Client: The target is the plasmid stabilization system protein ParE from Anaeroplasma: MHYKIEYSSIAENSLNEIYDYISNVLLGPRAAQIITLGIMSTINSLSELPKRNKLCDEIFLKNKNIRSTHFKNFKILYYIDDNSSTITIVNIFYSKRNINIVII

The starting antibody Fv, numbered sequentially along each chain, is: VH: EVQLVESGGGLVQPGGSLRLSCAASGFTFSNYAMSWVRQAPGKGPEWVANINSKGSEKHYVDSVKGRFTISRDNAKNSLYLQMNSLRAEDTAVYYCARHSYSGLYIEYWGQGTLVTVSS VL: DIQMTQSPSSLSASVGDRVTVTCRASEFRPLRLNWYQQKPGKAPKVLIYAAINLESGVPSRFSGSGSGTDFTLTISSLQPEDFATYYCQQESKTSQTFGQGTKLEIK

A model of the two together, with the target as the first chain:
């Protein structure tokens, strides 16, 4: 079953912030392109078999049925609405940062 | 059904002023960012200004900064564009535009109101 | 400031053809590309958002692809009602830029 993929405004902004940081702060615009394209490709693969990834361990996220996957050190949080056949990308962030806050 | 109805367009001389209004219905107006987008005859659309859902952040295309002011009244479900110091290049159909809830794209457009700046 | 270049500027095709329109942005921005259809005398209507996502109610013959700077709108089997001008659009937090358009004429 194919799912429609949708990005939350938080996720879209996070992806662009990741690009800007790698490109402008780390001075690696080619790496920024490779990383953000890899993240988007990983997200696009969720349109098939999106339940293969486990629910998040954090109770706040688990109670909202949020799942995670990753590309390199970047964690991708999403949830599935089976009624609309839609996957919503909730957030994207560098996983080595100790971030306990995921905004819905 | 979402509806956006623009009004206030017309013929005005260079240097003059107009105030455009957009009446919104069929959705919770205060939840959405809004834009004005214009389209000159025979040309593609050009974004003019946007305003966030609360009215606290406003942005303008460089060509209208200092001359145009976007505003909204969430109690009246209305969006406004005050246009001062009008120039011939401001001649266009002006569309009221509602962003998607995510803000990623313009989801709904009104029918437009024509502004003609000519002596 | 972002510049959007569409190609071709116009094209003619027959019903049933596969049609491809391209858009190149002057800046690399992930996901920041939308496609709009405009018929004569009407306001634009969104077809594709976030580069790949089909808006609700849009026929499945429309699809978007690409990322970064190079994006494509595809109509897999052209229908008579697809006669229109197509615009790409890229958005930042503080500005929005539309391409100059591709006019699609049906033979």
């Amino acid at each position: 079953m194919h799912y429609k993929i949708e990005y939350s405004s938080i996720a879209e902004n996070s992806l662009n912030e990741i690009y800007d940081y790698i490109s402008n702060v780390l001075l690696g615009p080619r790496a920024a392109q490779i990383i953000t394209l890899g993240i988007m490709s990983t997200i696009n693969s969720l349109s098939e078999l999106p339940k293969r990834n486990k629910l998040c361990d954090e109770i706040f996220l688990k109670n909202k049925n949020i799942r995670s996957t990753h590309f390199k050190n970047f964690k991708i949080l999403y949830y599935i609405d089976d009624n609309s056949s839609t996957i919503t990308i909730v957030n994207i962030f560098y996983s080595k940062r100790n971030i306990n806050i995921v905004i819905i | 059904e979402v509806q956006l109805v623009e009004s206030g367009g017309g013929l005005v001389q260079p240097g003059g002023s107009l105030r455009l209004s957009c009446a919104a219905s069929g959705f919770t107006f205060s939840n959405y960012a809004m834009s004005w987008v214009r389209q000159a005859p025979g040309k593609g659309p050009e974004w003019v200004a946007n305003i966030n859902s609360k009215g606290s952040e406003k942005h303008y295309v460089d060509s209208v900064k200092g001359r145009f002011t976007i505003s909204r009244d969430n109690a009246k479900n209305s969006l406004y564009l005050q246009m001062n110091s009008l120039r011939a290049e401001d001649t266009a159909v002006y569309y009221c535009a509602r962003h998607s809830y995510s803000g990623l794209y313009i989801e709904y457009w009104g029918q437009g109101t024509l502004v003609t700046v000519s002596s | 400031d972002i510049q959007m270049t569409q190609s071709p500027s116009s094209l003619s095709a027959s019903v049933g053809d596969r049609v491809t329109v391209t858009c190149r942005a002057s800046e690399f921005r992930p996901l920041r590309l939308n496609w709009y259809q405009q018929k004569p005398g009407k306001a634009p209507k969104v077809l594709i958002y976030a580069a790949i996502n089909l808006e609700s109610g849009v026929p499945s013959r429309f699809s978007g692809s690409g990322s970064g700077t190079d994006f494509t709108l595809t109509i897999s089997s052209l229908q008579p009602e697809d006669f229109a001008t197509y615009y790409c659009q890229q958005e930042s937090k503080t500005s929005q830029t539309f391409g100059q358009g591709t006019k699609l004429e049906i033979k």

Consultant: Every structure and outcome here is a computed prediction, with no assay behind it.

Client: In CDR-L1, VL R29 hydrogen-bonds to target N16 and forms a salt bridge with target D20. What does the swap R29Y do?

Consultant: This candidate is predicted to bind far worse, and the model cannot place it reliably on the target. Tyrosine can hydrogen-bond but has no positive charge to pair with D20, which may explain the loss.

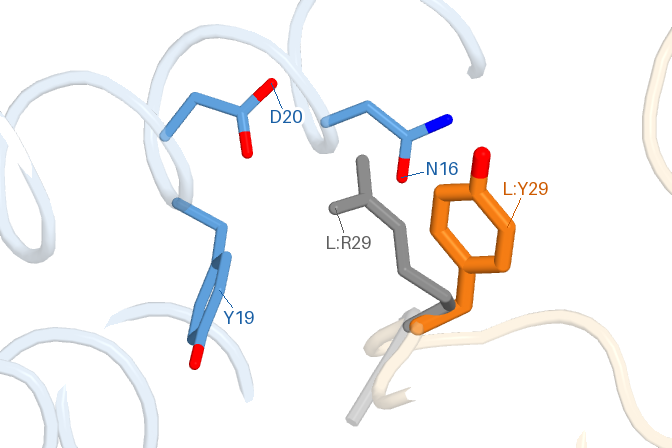
VL R29Y near target N16, Y19 and D20, with the old side chain gray, the new one orange and target residues blue. Each close-up shows one of several predicted models, with close polar atoms joined by dashes; the text goes by what most predictions agree on, which may be fewer bonds.

Client: VL L54, in CDR-L2, only grazes target K4. How about L54D?

Consultant: Predicted binding is much worse, with no dependable placement. An acid near a lysine sounds attractive, but proximity does not guarantee a salt bridge. The old contact is too faint to explain this result.

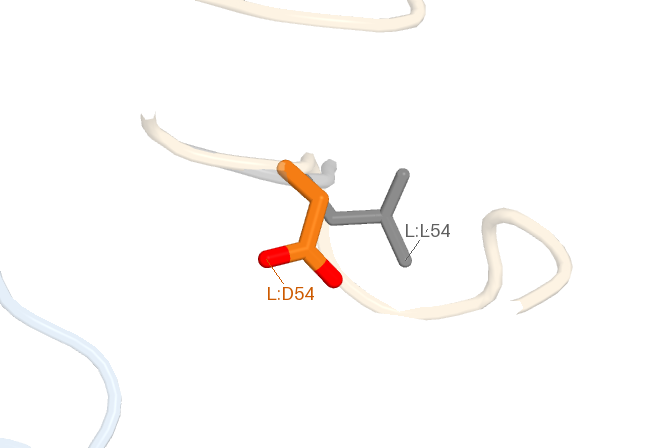
VL L54D, with no target residue close enough to draw.

Client: Take VL F28R with VL I52F. F28, in CDR-L1, rests against target Y19, Q33 and L37, while I52, in CDR-L2, has no consistent contact.

Consultant: The pair is predicted to bind far worse, and its position is uncertain. Arginine probably suits that largely hydrophobic patch less than an aromatic ring does, though I52F could also contribute.

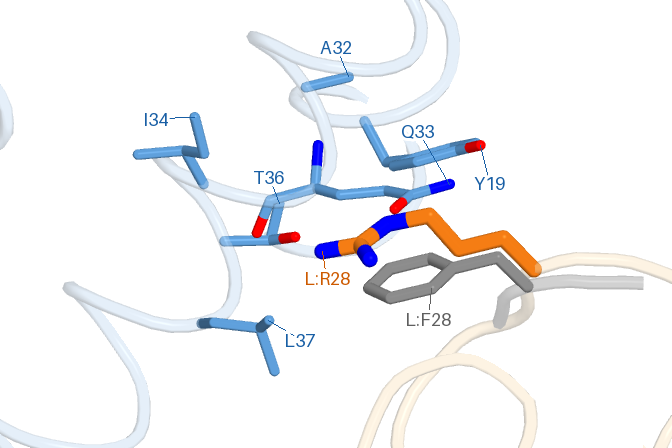
VL F28R beside target Y19, Q33, T36 and L37.

Client: What about VL R29N with VL R32E? R29 contacts target N16 and D20. R32, also in CDR-L1, forms a salt bridge with target E12, hydrogen-bonds to N13 and lies against N16.

Consultant: Binding comes out far worse in the prediction, and no clear arrangement emerges. Both positive charges go, and a glutamate lands where it could repel target E12. That is a plausible cause, but the two swaps cannot be separated.

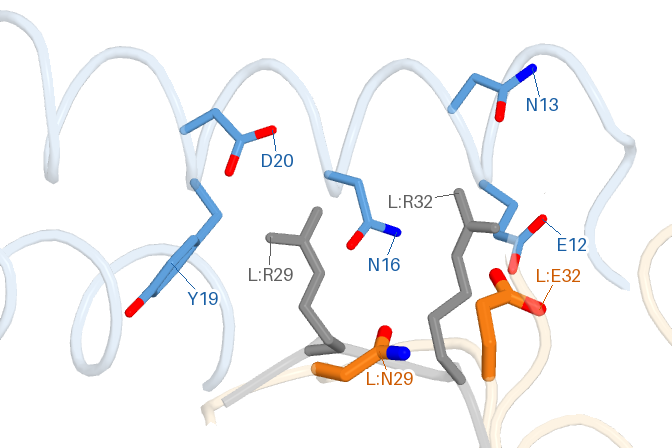
VL R29N and R32E with target E12, N13, N16, Y19 and D20.

Client: Suppose CDR-L1 takes VL F28L and VL L31V. F28 covers target Y19, Q33 and L37, and L31 sits against target Y7, E12 and L15.

Consultant: That candidate is predicted to bind much worse, without a trustworthy model of the complex. Both side chains stay hydrophobic but shrink, so either may fill its space less well.

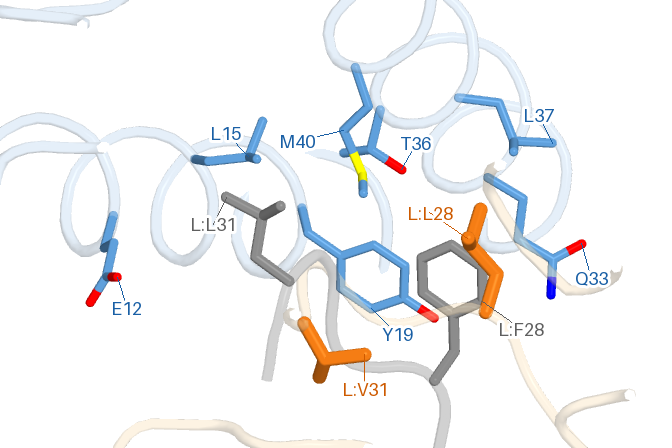
VL F28L and L31V among target E12, L15, Y19, Q33, L37 and M40.

Client: And VL F28L with VH S102T? F28 has the same target neighbors, and S102, in CDR-H3, just brushes target S9.

Consultant: The prediction is for far worse binding, again with no settled position. Every candidate lacking F28 so far fares poorly, which suggests the ring matters, but each also carries a second swap.

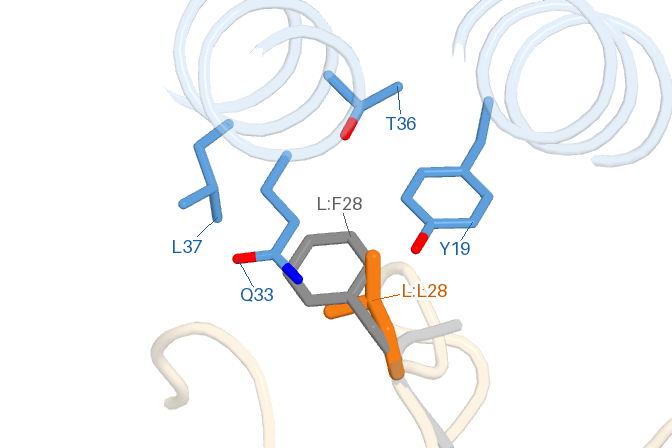
VL F28L beside target Y19, Q33, T36 and L37.

Client: What does VL L31M do alone, where the leucine meets target Y7, E12 and L15?

Consultant: It is predicted to bind far worse, and the model finds no convincing fit. Methionine is about as large as leucine but unbranched and more flexible. I infer that shape matters here as well as hydrophobicity.

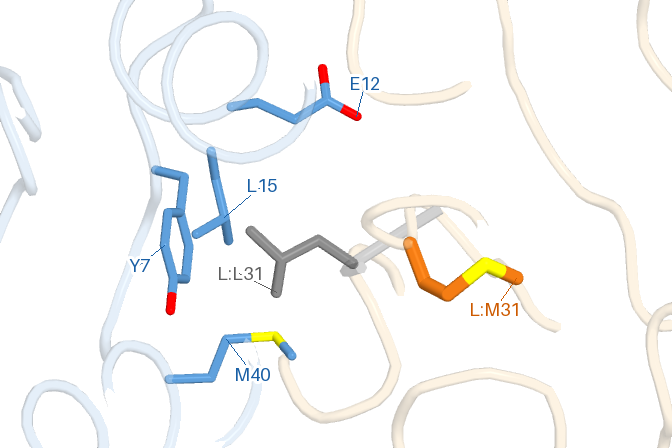
VL L31M with target Y7, E12, L15 and M40.

Client: VL K93, in CDR-L3, makes no lasting contact with the target. How does K93I fare?

Consultant: Much worse in predicted binding, with no reliable placement. The contacts do not account for it. Losing a charge or disturbing the loop might matter, but that is conjecture.

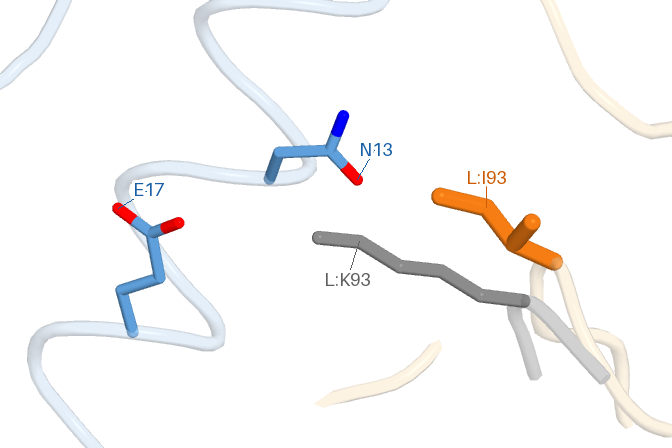
VL K93I with target N13 and E17.

Client: VL I52 has no consistent target contact either. What about I52Y?

Consultant: This one is predicted to bind worse, though the drop is smaller than the earlier ones. The tyrosine finds no regular partner on the target, and the contacts leave the decline unexplained.

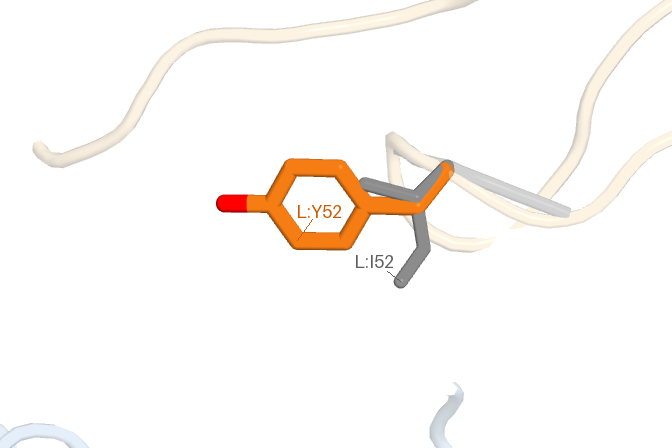
VL I52Y, with no target residue near enough to show.

Client: Consider VL R32Y with VL N53R. R32 engages target E12, N13 and N16, while N53, in CDR-L2, lightly touches target I5 and E6.

Consultant: Together they are predicted to bind far worse, and where the antibody sits is unclear. Like glutamate, tyrosine cannot form the salt bridge to target E12. That could be the reason, although the bulkier R53 may share the blame.

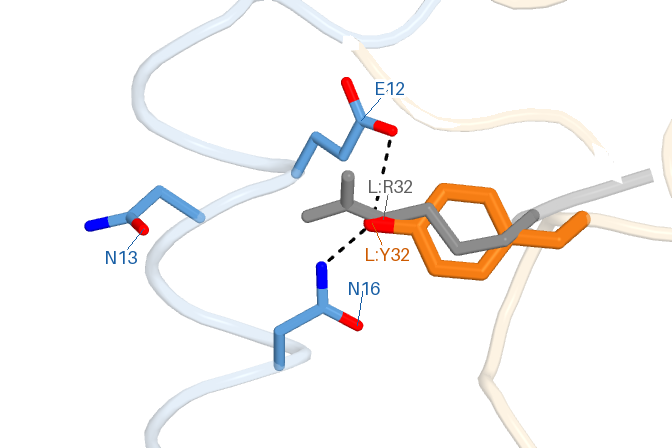
VL R32Y near target E12, N13 and N16.

Client: How does VL R29S do, in place of the arginine that reaches target N16 and D20?

Consultant: Predicted binding is far worse, with no well-defined complex. Tyrosine, asparagine and serine differ in size but are all uncharged, so the starting arrangement seems to depend on the charge pair with target D20. The parent sequence is still the starting one.

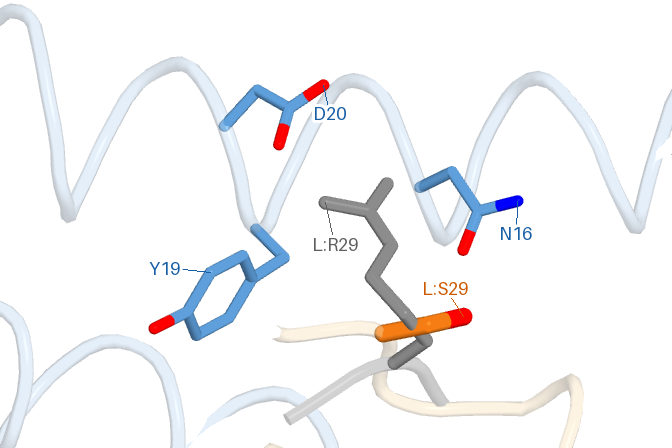
VL R29S near target N16, Y19 and D20.

Client: What about VH L104R with VL N53S? L104, in CDR-H3, leans on target E12, and N53 skims target I5 and E6.

Consultant: This candidate is predicted to bind far better and becomes the parent sequence. VH R104 forms a salt bridge with target E12, hydrogen-bonds to the backbone of Y7 and lies against both residues. VL S53 hydrogen-bonds to target N44.

The antibody also shifts. VH S102 gains a hydrogen bond to target E6, VH E107 a salt bridge with target K4, and VL F28 a contact with target T36. Meanwhile VL R29 gives up its salt bridge with target D20, and VL P30 loses its contact with target L15 and its backbone hydrogen bond to N16.

Arginine seems well suited to a spot offering both an acid and a backbone acceptor, but the gain belongs to the two swaps together.

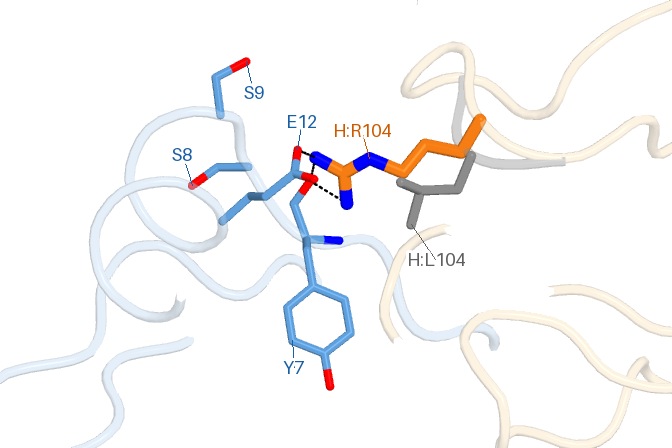
VH L104R with target Y7, S8, S9 and E12.

Client: On that parent sequence, what does VL E91Q do? E91 is in CDR-L3 and has no steady contact with the target.

Consultant: It is predicted to bind better, so it joins the parent sequence. Q91 does not engage the target either, but target K4 gains a hydrogen bond from VH Y105 and a salt bridge with VL E55. The effect looks indirect: removing a charge while keeping the size may let nearby loops settle differently.

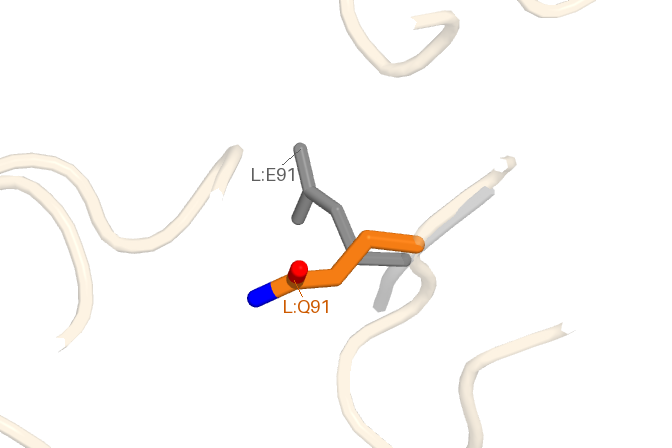
VL E91Q, with no target residue close enough to draw.

Client: How about VH R104M with VL L31W? R104 holds target Y7 and E12, and L31 now nestles against target Y7, E12, L15 and M40.

Consultant: The model predicts far worse binding, so neither swap is kept. VH M104 rests on target E6 and Y7, without the salt bridge or backbone hydrogen bond. VL W31 keeps target E12, L15 and M40 and adds N16 and T36, but loses Y7.

VH S102 gains packing and a backbone hydrogen bond with target E6, and VL G68 a backbone hydrogen bond with target Q33. These apparently do not make up for the missing arginine, the bulk of tryptophan, or both.

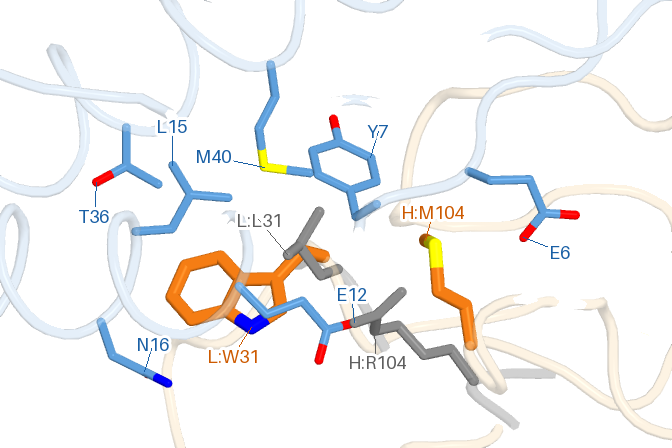
VH R104M and VL L31W with target E6, Y7, E12, L15, N16, T36 and M40.

Client: And VH R104L with VL S53N, restoring the starting residues there? R104 bonds to target Y7 and E12, and S53 to target N44.

Consultant: That is predicted to bind much worse than the parent sequence. VH L104 hardly reaches target Y7 and E12, and VL N53 touches target N44 without the hydrogen bond. Neither leucine nor methionine at VH 104 can supply arginine's polar bonds, which fits both results, though neither swap appears alone.

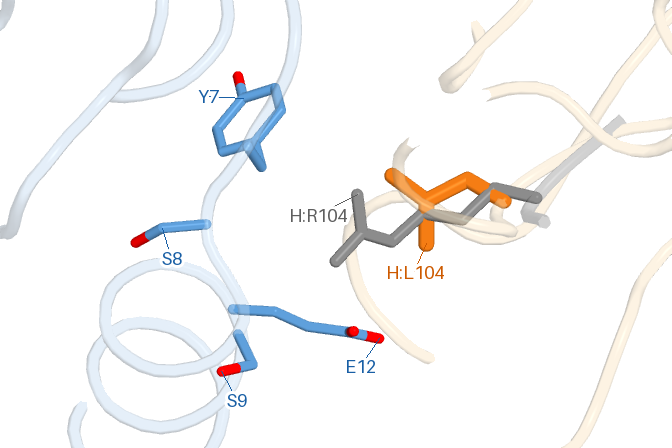
VH R104L with target Y7, S8, S9 and E12.

Client: Which design comes out best overall?

Consultant: The one carrying VH L104R, VL N53S and VL E91Q. It is predicted to bind far better than the start, and its interface is modelled with confidence. Its sequence is: VH: EVQLVESGGGLVQPGGSLRLSCAASGFTFSNYAMSWVRQAPGKGPEWVANINSKGSEKHYVDSVKGRFTISRDNAKNSLYLQMNSLRAEDTAVYYCARHSYSGRYIEYWGQGTLVTVSS VL: DIQMTQSPSSLSASVGDRVTVTCRASEFRPLRLNWYQQKPGKAPKVLIYAAISLESGVPSRFSGSGSGTDFTLTISSLQPEDFATYYCQQQSKTSQTFGQGTKLEIK

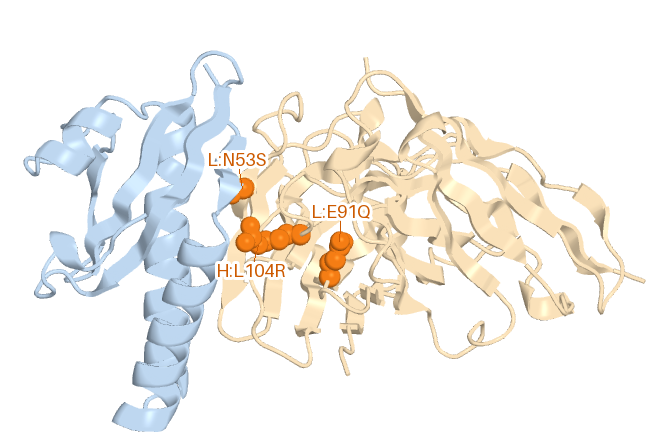
The final complex, with the target pale blue, the binder pale orange and the side chains that differ from the start as orange spheres.

Client: So what does this target want from a binder?

Consultant: The predictions favor positive charge at target E12, supplied by VH R104 and VL R32. On the target's helices they favor well-fitted hydrophobic side chains: VL F28 against Y19, Q33, T36 and L37, VL P30 against L37 and M40, and VL L31 against Y7, E12, L15 and M40. VL I52 adds packing on target M40, S41 and N44, and the small, polar VL S53 hydrogen-bonds to N44.

Along the target's strand, they favor acids and hydrogen-bonding groups. Target K4 is met by VH E107, VH Y105 and VL E55, and target E6 by VH S102. The framework residue VL Y49 bonds to the backbone of target I5, and VL L54 makes a backbone hydrogen bond with nearby target H2. Away from the contacts, glutamine is preferred to glutamate at VL 91.

The predictions argue against removing the arginines facing target E12 or reshaping VL F28 and L31, although of these only L31 is changed on its own. VL R29 appears important in the starting arrangement, but its salt bridge is absent from the final one. Even positions with little or no contact call for care, since VL L54D, K93I and I52Y each worsen the starting design's predicted binding.